# Review of an antibody Fv against a plasmid stabilization protein

The starting design is an antibody Fv that sits across a helix and neighbouring loops of its target, a plasmid stabilization protein from Pseudomonadota.

Target: MTRARFTREARAEFLAQTAYYETLRKGLGARFRAEIEQAAQLAATFPLHGRPGPASTRSRLVADFPFKLVYAQADFGILIHAVAGDHQLPEYWLGRVRRNGT

Starting design: VH: QVQLVQSGAEVKKPGASVKVSCKASGYTSGNDIDNWMRQAPGQGLEWMGWILLLDGGATYADKFQGRVTFTLDTSISTAYMELSRLRSDDTAVYYCARVPASSGITAPQKWGQGTLVTVSS VL: DVVMTQSPLSLPVTLGQPASISCRSSQSLVGYLGVTFLHWYLQKPGQSPQLLIYLISNRLWGVPDRFSGSGSGTDFTLKISRVEAEDVGVYYCMQGLFGRSTFGQGTKLEIK

Folding the sequences together gives this model.
């Protein structure tokens, strides 16, 4: 069974954004987390459904939130390099892909 | 990128109200938050509260509770701050600032240019 | 409310020398999921404040790497490794714990 793993940088993005949403409204962080986990599972199950990007990455939109998961194929399934928000500079995560390599 | 443009300077008498507008252009998400701050002449920044764009839910700093109201007109992408029962020590530059929901940043990032409100008799 | 105390309040610095600004909170800023809601702003003369560093140590895109943030719990520090003329202004720390914010008093940085 394929797995989704987050890099340290992507996990930090996920945790910070989840914590922020929870300060806005109780339960909103939990909903964000659930949608991230669902998007990660779908990307692991259907890795080629993601939109192609640089350095052999793909991206998948997160339902109901203005985020996408940026990932690449790995031996265990997929490695998620970024939990990228729409307000971030395009491809700000690209240096991470080189450092964390697949 | 979002830009925030605020309404022009105002001169008010004590006891009046002022309503400052903050119009957004560019990308906006329902989970974005507009914060309001003020800065009296020669003084530091003071947080007044925030409003969630999704539903207009607002949180007010205790100092301003009961005198300040935040509202939205989503049809024109504009947030409002209304401060009532003005006193001379309400003279300040008032700022709106956006926390974009999708930035990964949990702090006000984009600021309006500020609106000077002068309260004098 | 959480009280944020900055020191020094006035910081004259020689061009090219380091600067350090301290910020202390009246309570721990560690919040949900262990995230610490402490941010730094610069307000240049005549301008709106600009975000420099968020969540203790993350530089916003475009902020020079001579700026760094550190700290934990209640004690936080902003450092400038080599002050340049464009760094003049008032620096604020800001906390965002539990969706309620407060600012420090500000530290005015000037070139001597």
């Amino acid at each position: 069974m394929t797995r989704a793993r987050f890099t340290r940088e992507a996990r930090a993005e996920f945790l910070a954004q989840t914590a922020y949403y929870e300060t806005l409204r109780k339960g909103l962080g939990a909903r964000f987390r659930a949608e991230i986990e669902q998007a990660a599972q779908l990307a692991a199950t259907f890795p080629l459904h993601g939109r192609p990007g640089p350095a052999s990455t793909r991206s998948r939109l997160v339902a109901d939130f203005p985020f996408k998961l940026v990932y690449a194929q790995a031996d265990f399934g997929i490695l998620i390099h970024a939990v990228a928000g729409d307000h971030q500079l395009p491809e700000y995560w690209l240096g991470r892909v080189r450092r964390n390599g697949t | 990128q979002v830009q925030l443009v605020q309404s022009g300077a105002e001169v008010k008498k004590p006891g009046a109200s002022v309503k400052v507008s903050c119009k957004a252009s560019g990308y906006t998400s329902g989970n974005d938050i507009d914060n309001w701050m003020r800065q009296a002449p020669g003084q530091g920044l003071e947080w007044m509260g925030w409003i969630l764009l999704l539903d207009g839910g607002a949180t007010y700093a205790d100092k301003f509770q009961g005198r300040v109201t935040f509202t939205l007109d989503t049809s024109i992408s504009t947030a409002y701050m209304e401060l009532s029962r003005l006193r001379s020590d309400d003279t300040a530059v008032y700022y709106c600032a956006r926390v974009p929901a999708s930035s990964g940043i949990t702090a006000p990032q984009k600021w309006g240019q500020g609106t000077l409100v002068t309260v004098s008799s | 409310d959480v009280v944020m105390t900055q020191s020094p309040l006035s910081l004259p610095v020689t061009l090219g020398q380091p600067a350090s600004i301290s910020c202390r909170s009246s309570q721990s800023l560690v919040g949900y999921l262990g995230v610490t809601f402490l941010h730094w702003y610069l307000q240049k003369p005549g301008q709106s404040p600009q975000l420099l560093i968020y969540l203790i140590s993350n530089r916003l895109w475009g902020v020079p790497d001579r700026f760094s943030g550190s700290g934990s719990g209640t004690d936080f520090t902003l450092k400038i490794s080599r002050v340049e003329a464009e760094d003049v202004g008032v620096y604020y720390c800001m906390q965002g714990l539990f969706g309620r914010s407060t600012f420090g008093q500000g530290t005015k940085l000037e070139i001597k």

All structures and binding outcomes here come from computation, not experiment. Numbering is sequential along each chain. Binder residues carry VH or VL, and unprefixed residues belong to the target.

VL Y32, L33, V35 and F37 gather around A19 on the helix. VH V99 and T106 meet Y20, VH N31 meets Y21, and VH I33 and W50 share L24, while VH D55 forms a salt bridge with R25. CDR-H3 reaches from Q17 to F67, G85 and H87. VH Y27 contacts D86 and H87, and VL W61 rests on L89. Each step is compared with the parent, the best design so far.

1. VL V35, which rests against A19, is swapped, V to W at position 35. Predicted affinity falls sharply, and the parent stays. The variant cannot be placed reliably; the indole is probably too large for a position so close to the helix.

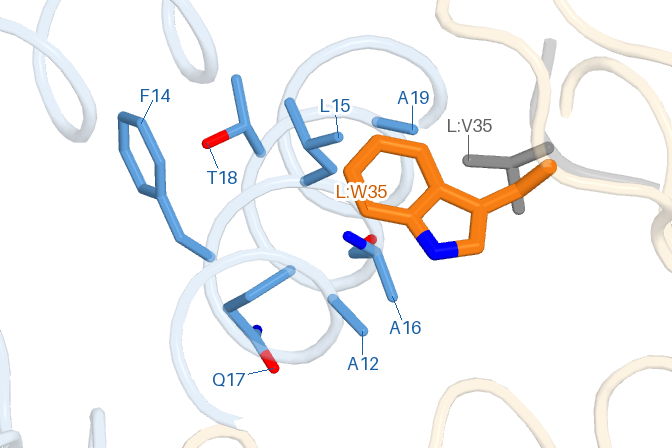
VL V to W at position 35, overlaid on the parent's pose near L15, A16 and A19, with the old side chain gray, the new one orange and target residues blue. The close-ups each come from a single predicted structure, whose polar contacts are dashed; a bond that most other predictions lack is treated as absent in the text.

2. The swap is S to I at VH position 103, where serine only grazes Q88. Predicted affinity falls, so serine stays. No dependable pose emerges, though branching next to the backbone may strain CDR-H3.

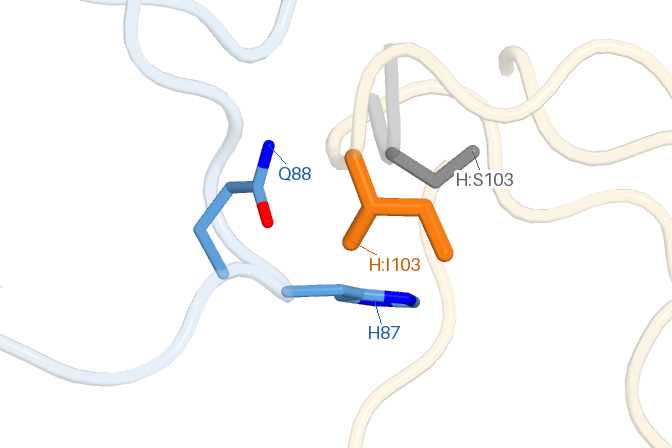
VH S to I at position 103, beside H87 and Q88.

3. VH S102 lies against F67 and G85 and hydrogen-bonds to the H87 backbone. With S to G at position 102, predicted affinity rises, and the variant becomes the parent. Glycine pairs its backbone with those of D86 and H87. The VH A101 backbone also bonds to H87 and VL V35 reaches A16, while VH N31 loosens from Y21 and VH G104 loses its bond to Q17. In this setting, glycine seems to help the two loops settle together.

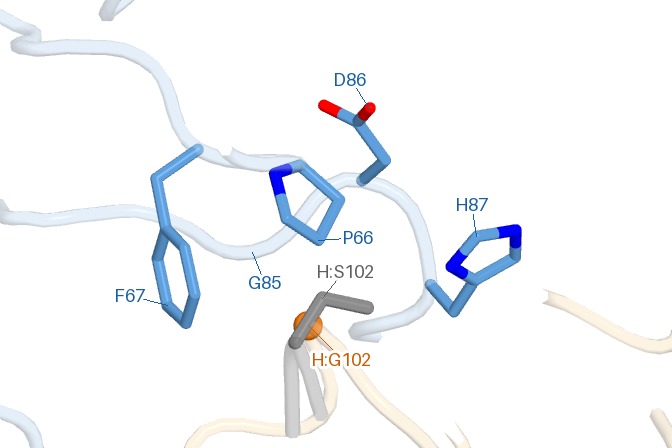
VH S to G at position 102, with F67, G85, D86 and H87.

4. This step combines D to Q at VH position 55 with F to L at VL position 37. The aspartate pairs with R25, and the phenylalanine covers A19, Y20 and T23. Predicted affinity falls steeply, and neither swap is kept. There is no trustworthy pose to inspect, and the lost charge, the lost ring or both could be responsible.

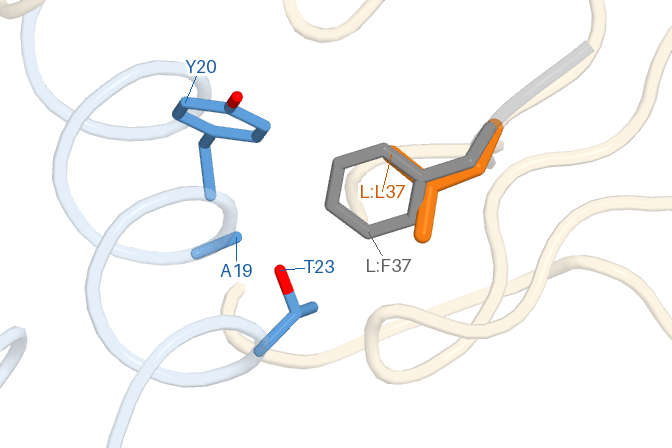
VL F to L at position 37, overlaid on the parent's pose by A19, Y20 and T23.

5. VH I33 leans on L24, and the swap is I to V at position 33. Predicted affinity rises sharply, making this the parent. Valine still meets L24, while VL L33 gains contact with A19 and VL F37 loses T23. A shorter side chain may let the helix seat better, but these small changes do not explain so large a gain.

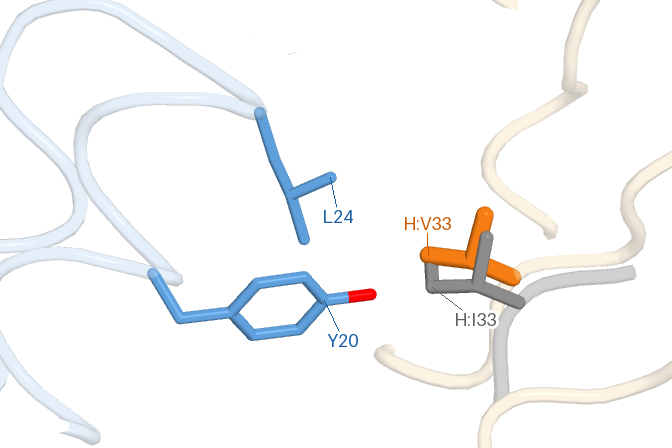
VH I to V at position 33, near Y20 and L24.

6. At VH position 104, where glycine brushes Q17, F67 and Q88, the swap is G to L. Predicted affinity holds about level, and the parent stands. Leucine contacts E13, F67 and Q88, but VH S103 loses a backbone hydrogen bond to Q88 and VL V35 leaves L15. The gains and losses plausibly cancel.

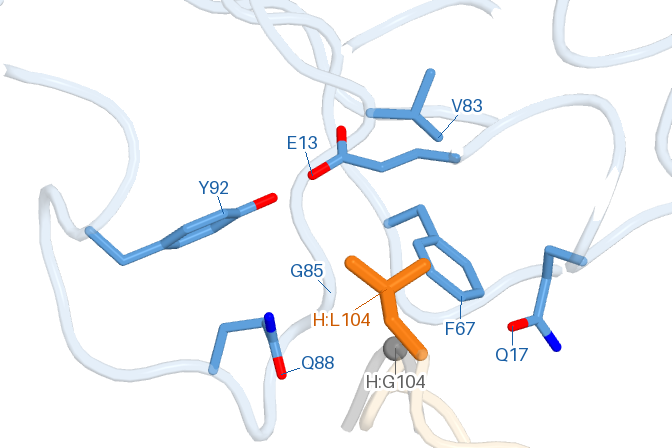
VH G to L at position 104, among E13, Q17, F67 and Q88.

7. The same glycine, lightly touching Q17, F67 and Q88, is swapped G to K at VH position 104. Predicted affinity falls, and glycine remains. Lysine forms a salt bridge with E13 and lies along Q88 and Y92, but its charge approaches R96. Since the contacts lost elsewhere match those lost with leucine, repulsion from R96 or the cost of burying a charge may make the difference.

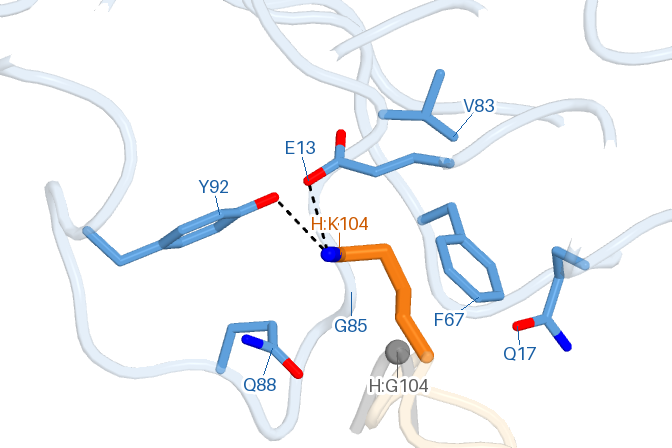
VH G to K at position 104, with E13, Q88 and Y92.

8. VH S103 bonds to Q88 through its backbone. After S to L at position 103, predicted affinity is essentially unchanged, and the swap is set aside. Leucine keeps that bond and adds contact with H87, to no evident benefit. It branches farther from the backbone than isoleucine, which may be why it is tolerated, although the parent has also changed since step 2.

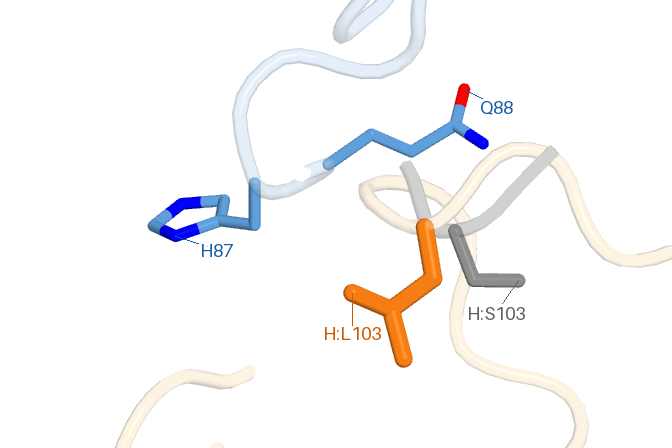
VH S to L at position 103, beside H87 and Q88.

9. Two VH swaps come together: W to Q at position 50, where the indole meets L24, and G to L at position 102, where the backbone pairs with D86 and H87. Predicted affinity falls a long way, and both are dropped. The pose shifts, with glutamine bonding to the L24 backbone and leucine scarcely reaching H87. CDR-H1 gains hydrogen bonds to D86, but VH V99 loses Y20, VH S103 loses Q88 and VL L33 loses T18. The new polar contacts apparently cannot replace the lost packing and backbone pairing, though neither swap can be blamed alone.

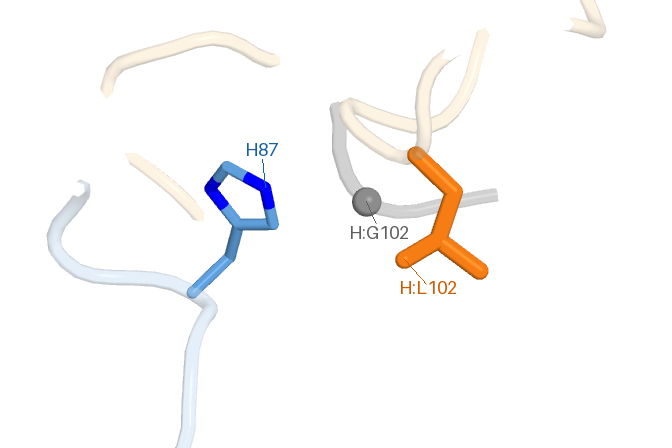
VH G to L at position 102, near H87, with the parent overlaid on the new pose.

10. VL F37 now sits on A19 and Y20, and the swap is F to Y at position 37. Predicted affinity hardly moves, so phenylalanine stays. Tyrosine keeps the Y20 contact and hydrogen-bonds to the backbones of A16 and Y20, while the VH A101 backbone gains a bond to Y21. These bonds may only repay the cost of taking the hydroxyl out of water.

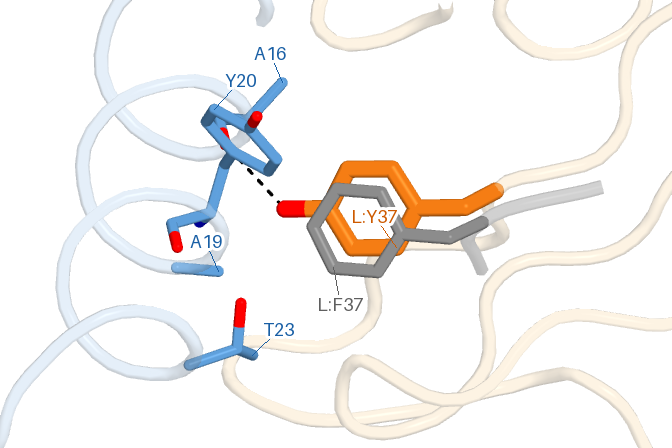
VL F to Y at position 37, with A16, A19 and Y20.

11. VH N31 skims Y21, L28, D64 and F65. With N to Y at position 31, predicted affinity rises, and the swap is carried forward. The ring settles against Y21, L28 and F65, probably covering a hydrophobic patch that asparagine is too small and polar to use.

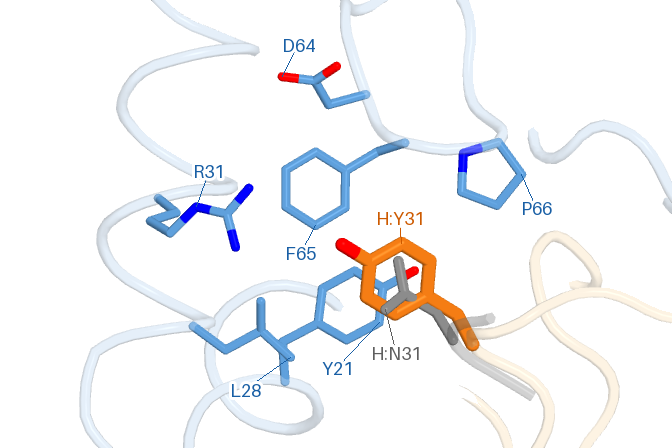
VH N to Y at position 31, among Y21, L28 and F65.

12. This step pairs Y to H at VH position 31 with T to P at VH position 106. The tyrosine covers Y21, L28 and F65, and the threonine meets Y20. Predicted affinity stays about the same, and the parent is retained. Histidine holds Y21 and F65 but not L28, and proline holds Y20, so most of the packing appears to survive.

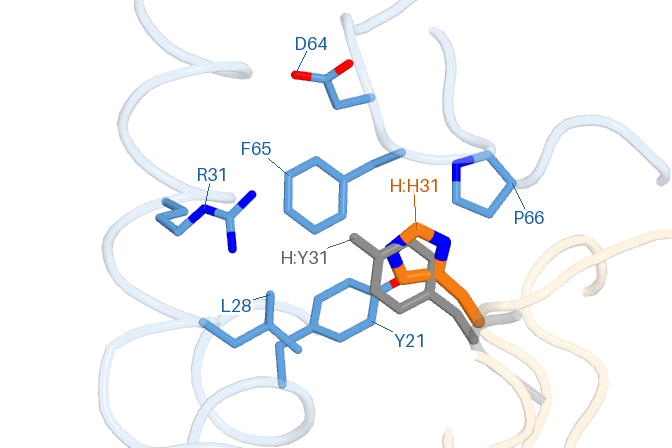
VH Y to H at position 31, with Y21, L28 and F65.

13. The swaps are G to S at VH position 102, whose backbone pairs with D86 and H87, and T to P at VH position 106, which contacts Y20. Predicted affinity rises, and both enter the parent. Serine keeps the backbone pairing and adds packing against H87, while proline stays on Y20. This reverses step 3, so the preference at VH position 102 seems to depend on its surroundings. Proline may hold the loop in a shape that suits serine, but neither swap is tested alone on this parent.

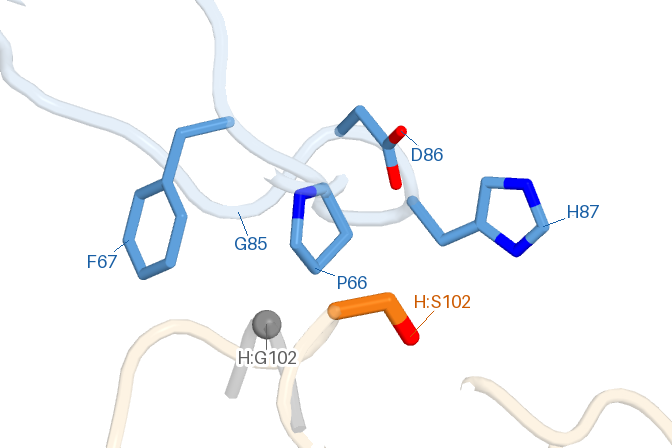
VH G to S at position 102, with G85, D86 and H87.

14. Y to H at VH position 31 is made alone, replacing the ring that spans Y21, L28 and F65. Predicted affinity is steady, and tyrosine stays. Histidine again gives up only L28, suggesting that the aromatic neighbours matter more. Read alongside step 12, this also hints that VH P106 adds little by itself.

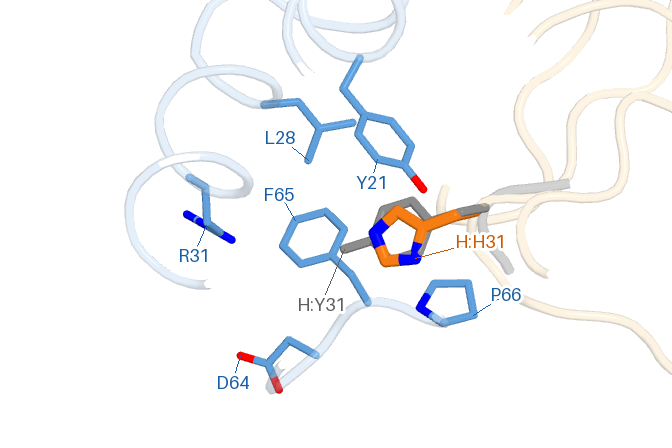
VH Y to H at position 31, near Y21, L28 and F65.

15. VH L52 lies along R25, and the swap is L to E at position 52. Predicted affinity falls heavily, leaving the parent in place. The variant has no reliable pose. Although glutamate could in principle pair with arginine, it removes nonpolar cover and adds an acid near VH D55, either of which may be costly.

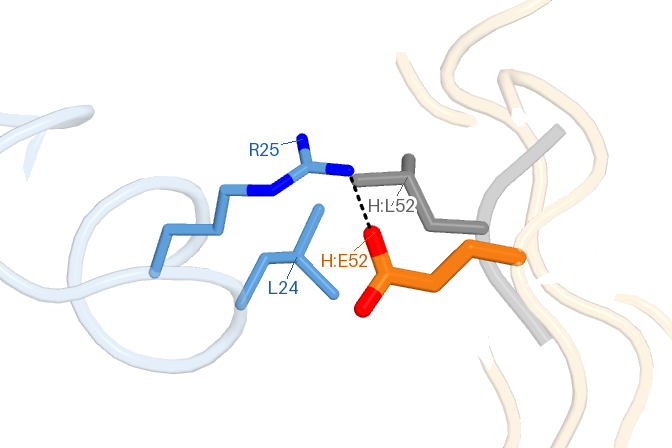
VH L to E at position 52, beside L24 and R25.

16. At VL position 32, where tyrosine spans A19, E22 and T23, the swap is Y to F. Predicted affinity shows no real change, and the swap is not kept. Phenylalanine makes the same contacts, although VL W61 loses touch with Y92. The hydroxyl appears dispensable.

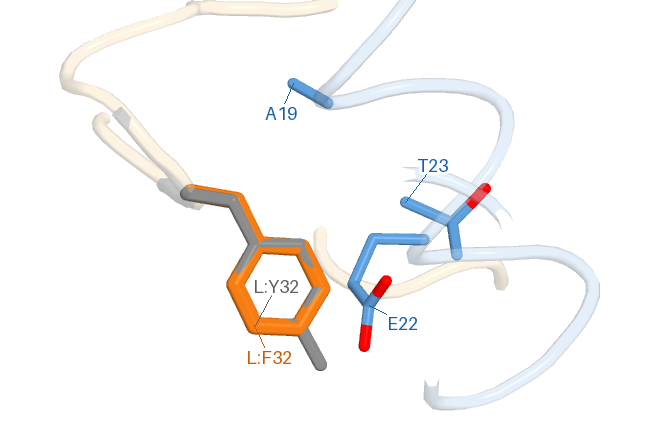
VL Y to F at position 32, with A19, E22 and T23.

17. VH Y27 rests on H87. Swapping Y to L at position 27 leaves predicted affinity about where it is, and the parent stands. Leucine also meets H87, so a nonpolar contact seems sufficient without a ring.

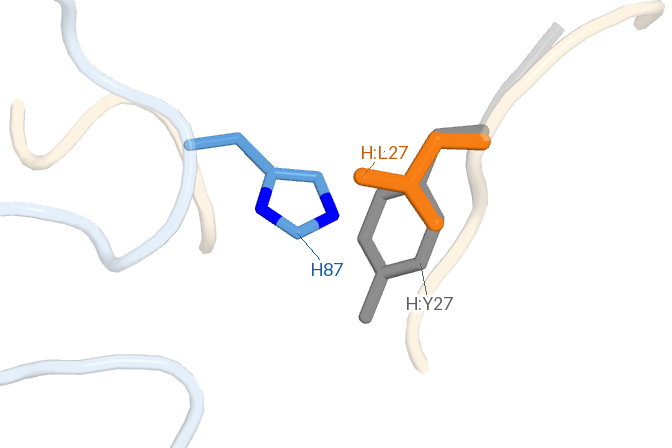
VH Y to L at position 27, beside H87.

The best design is the one from step 13, with a confidently modelled interface and predicted affinity far above the start. Its net swaps are all in VH: N to Y at position 31, I to V at position 33 and T to P at position 106.

Final design: VH: QVQLVQSGAEVKKPGASVKVSCKASGYTSGYDVDNWMRQAPGQGLEWMGWILLLDGGATYADKFQGRVTFTLDTSISTAYMELSRLRSDDTAVYYCARVPASSGIPAPQKWGQGTLVTVSS VL: DVVMTQSPLSLPVTLGQPASISCRSSQSLVGYLGVTFLHWYLQKPGQSPQLLIYLISNRLWGVPDRFSGSGSGTDFTLKISRVEAEDVGVYYCMQGLFGRSTFGQGTKLEIK

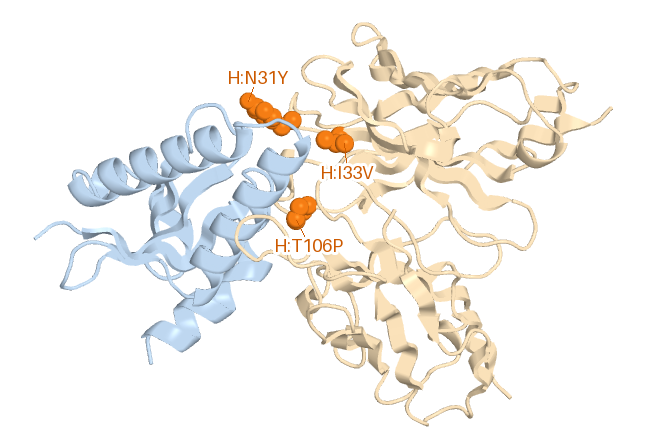
The final complex, with the target pale blue, the binder pale orange and side chains that differ from the start as orange spheres.

Against this target, the predictions favor closely fitted nonpolar cover along the helix from L15 to L24. That means compact valines at VH 33 and VL 35, an aromatic ring at VH 31 against Y21 and F65, and phenylalanine or tyrosine at VL 32 and VL 37. Around L24 and R25, they favor keeping VH W50, L52 and D55, although the tryptophan and aspartate are changed only in double swaps.

In CDR-H3, they favor backbone hydrogen bonds to D86, H87 and Q88, with a small residue at VH 102, best as serine alongside VH P106 on Y20. They weigh against great bulk at VL 35, an acid at VH 52, lysine at VH 104 near R96, and possibly branching close to the backbone at VH 103. Leucine at VH 27, 103 or 104 is tolerated but brings no predicted gain.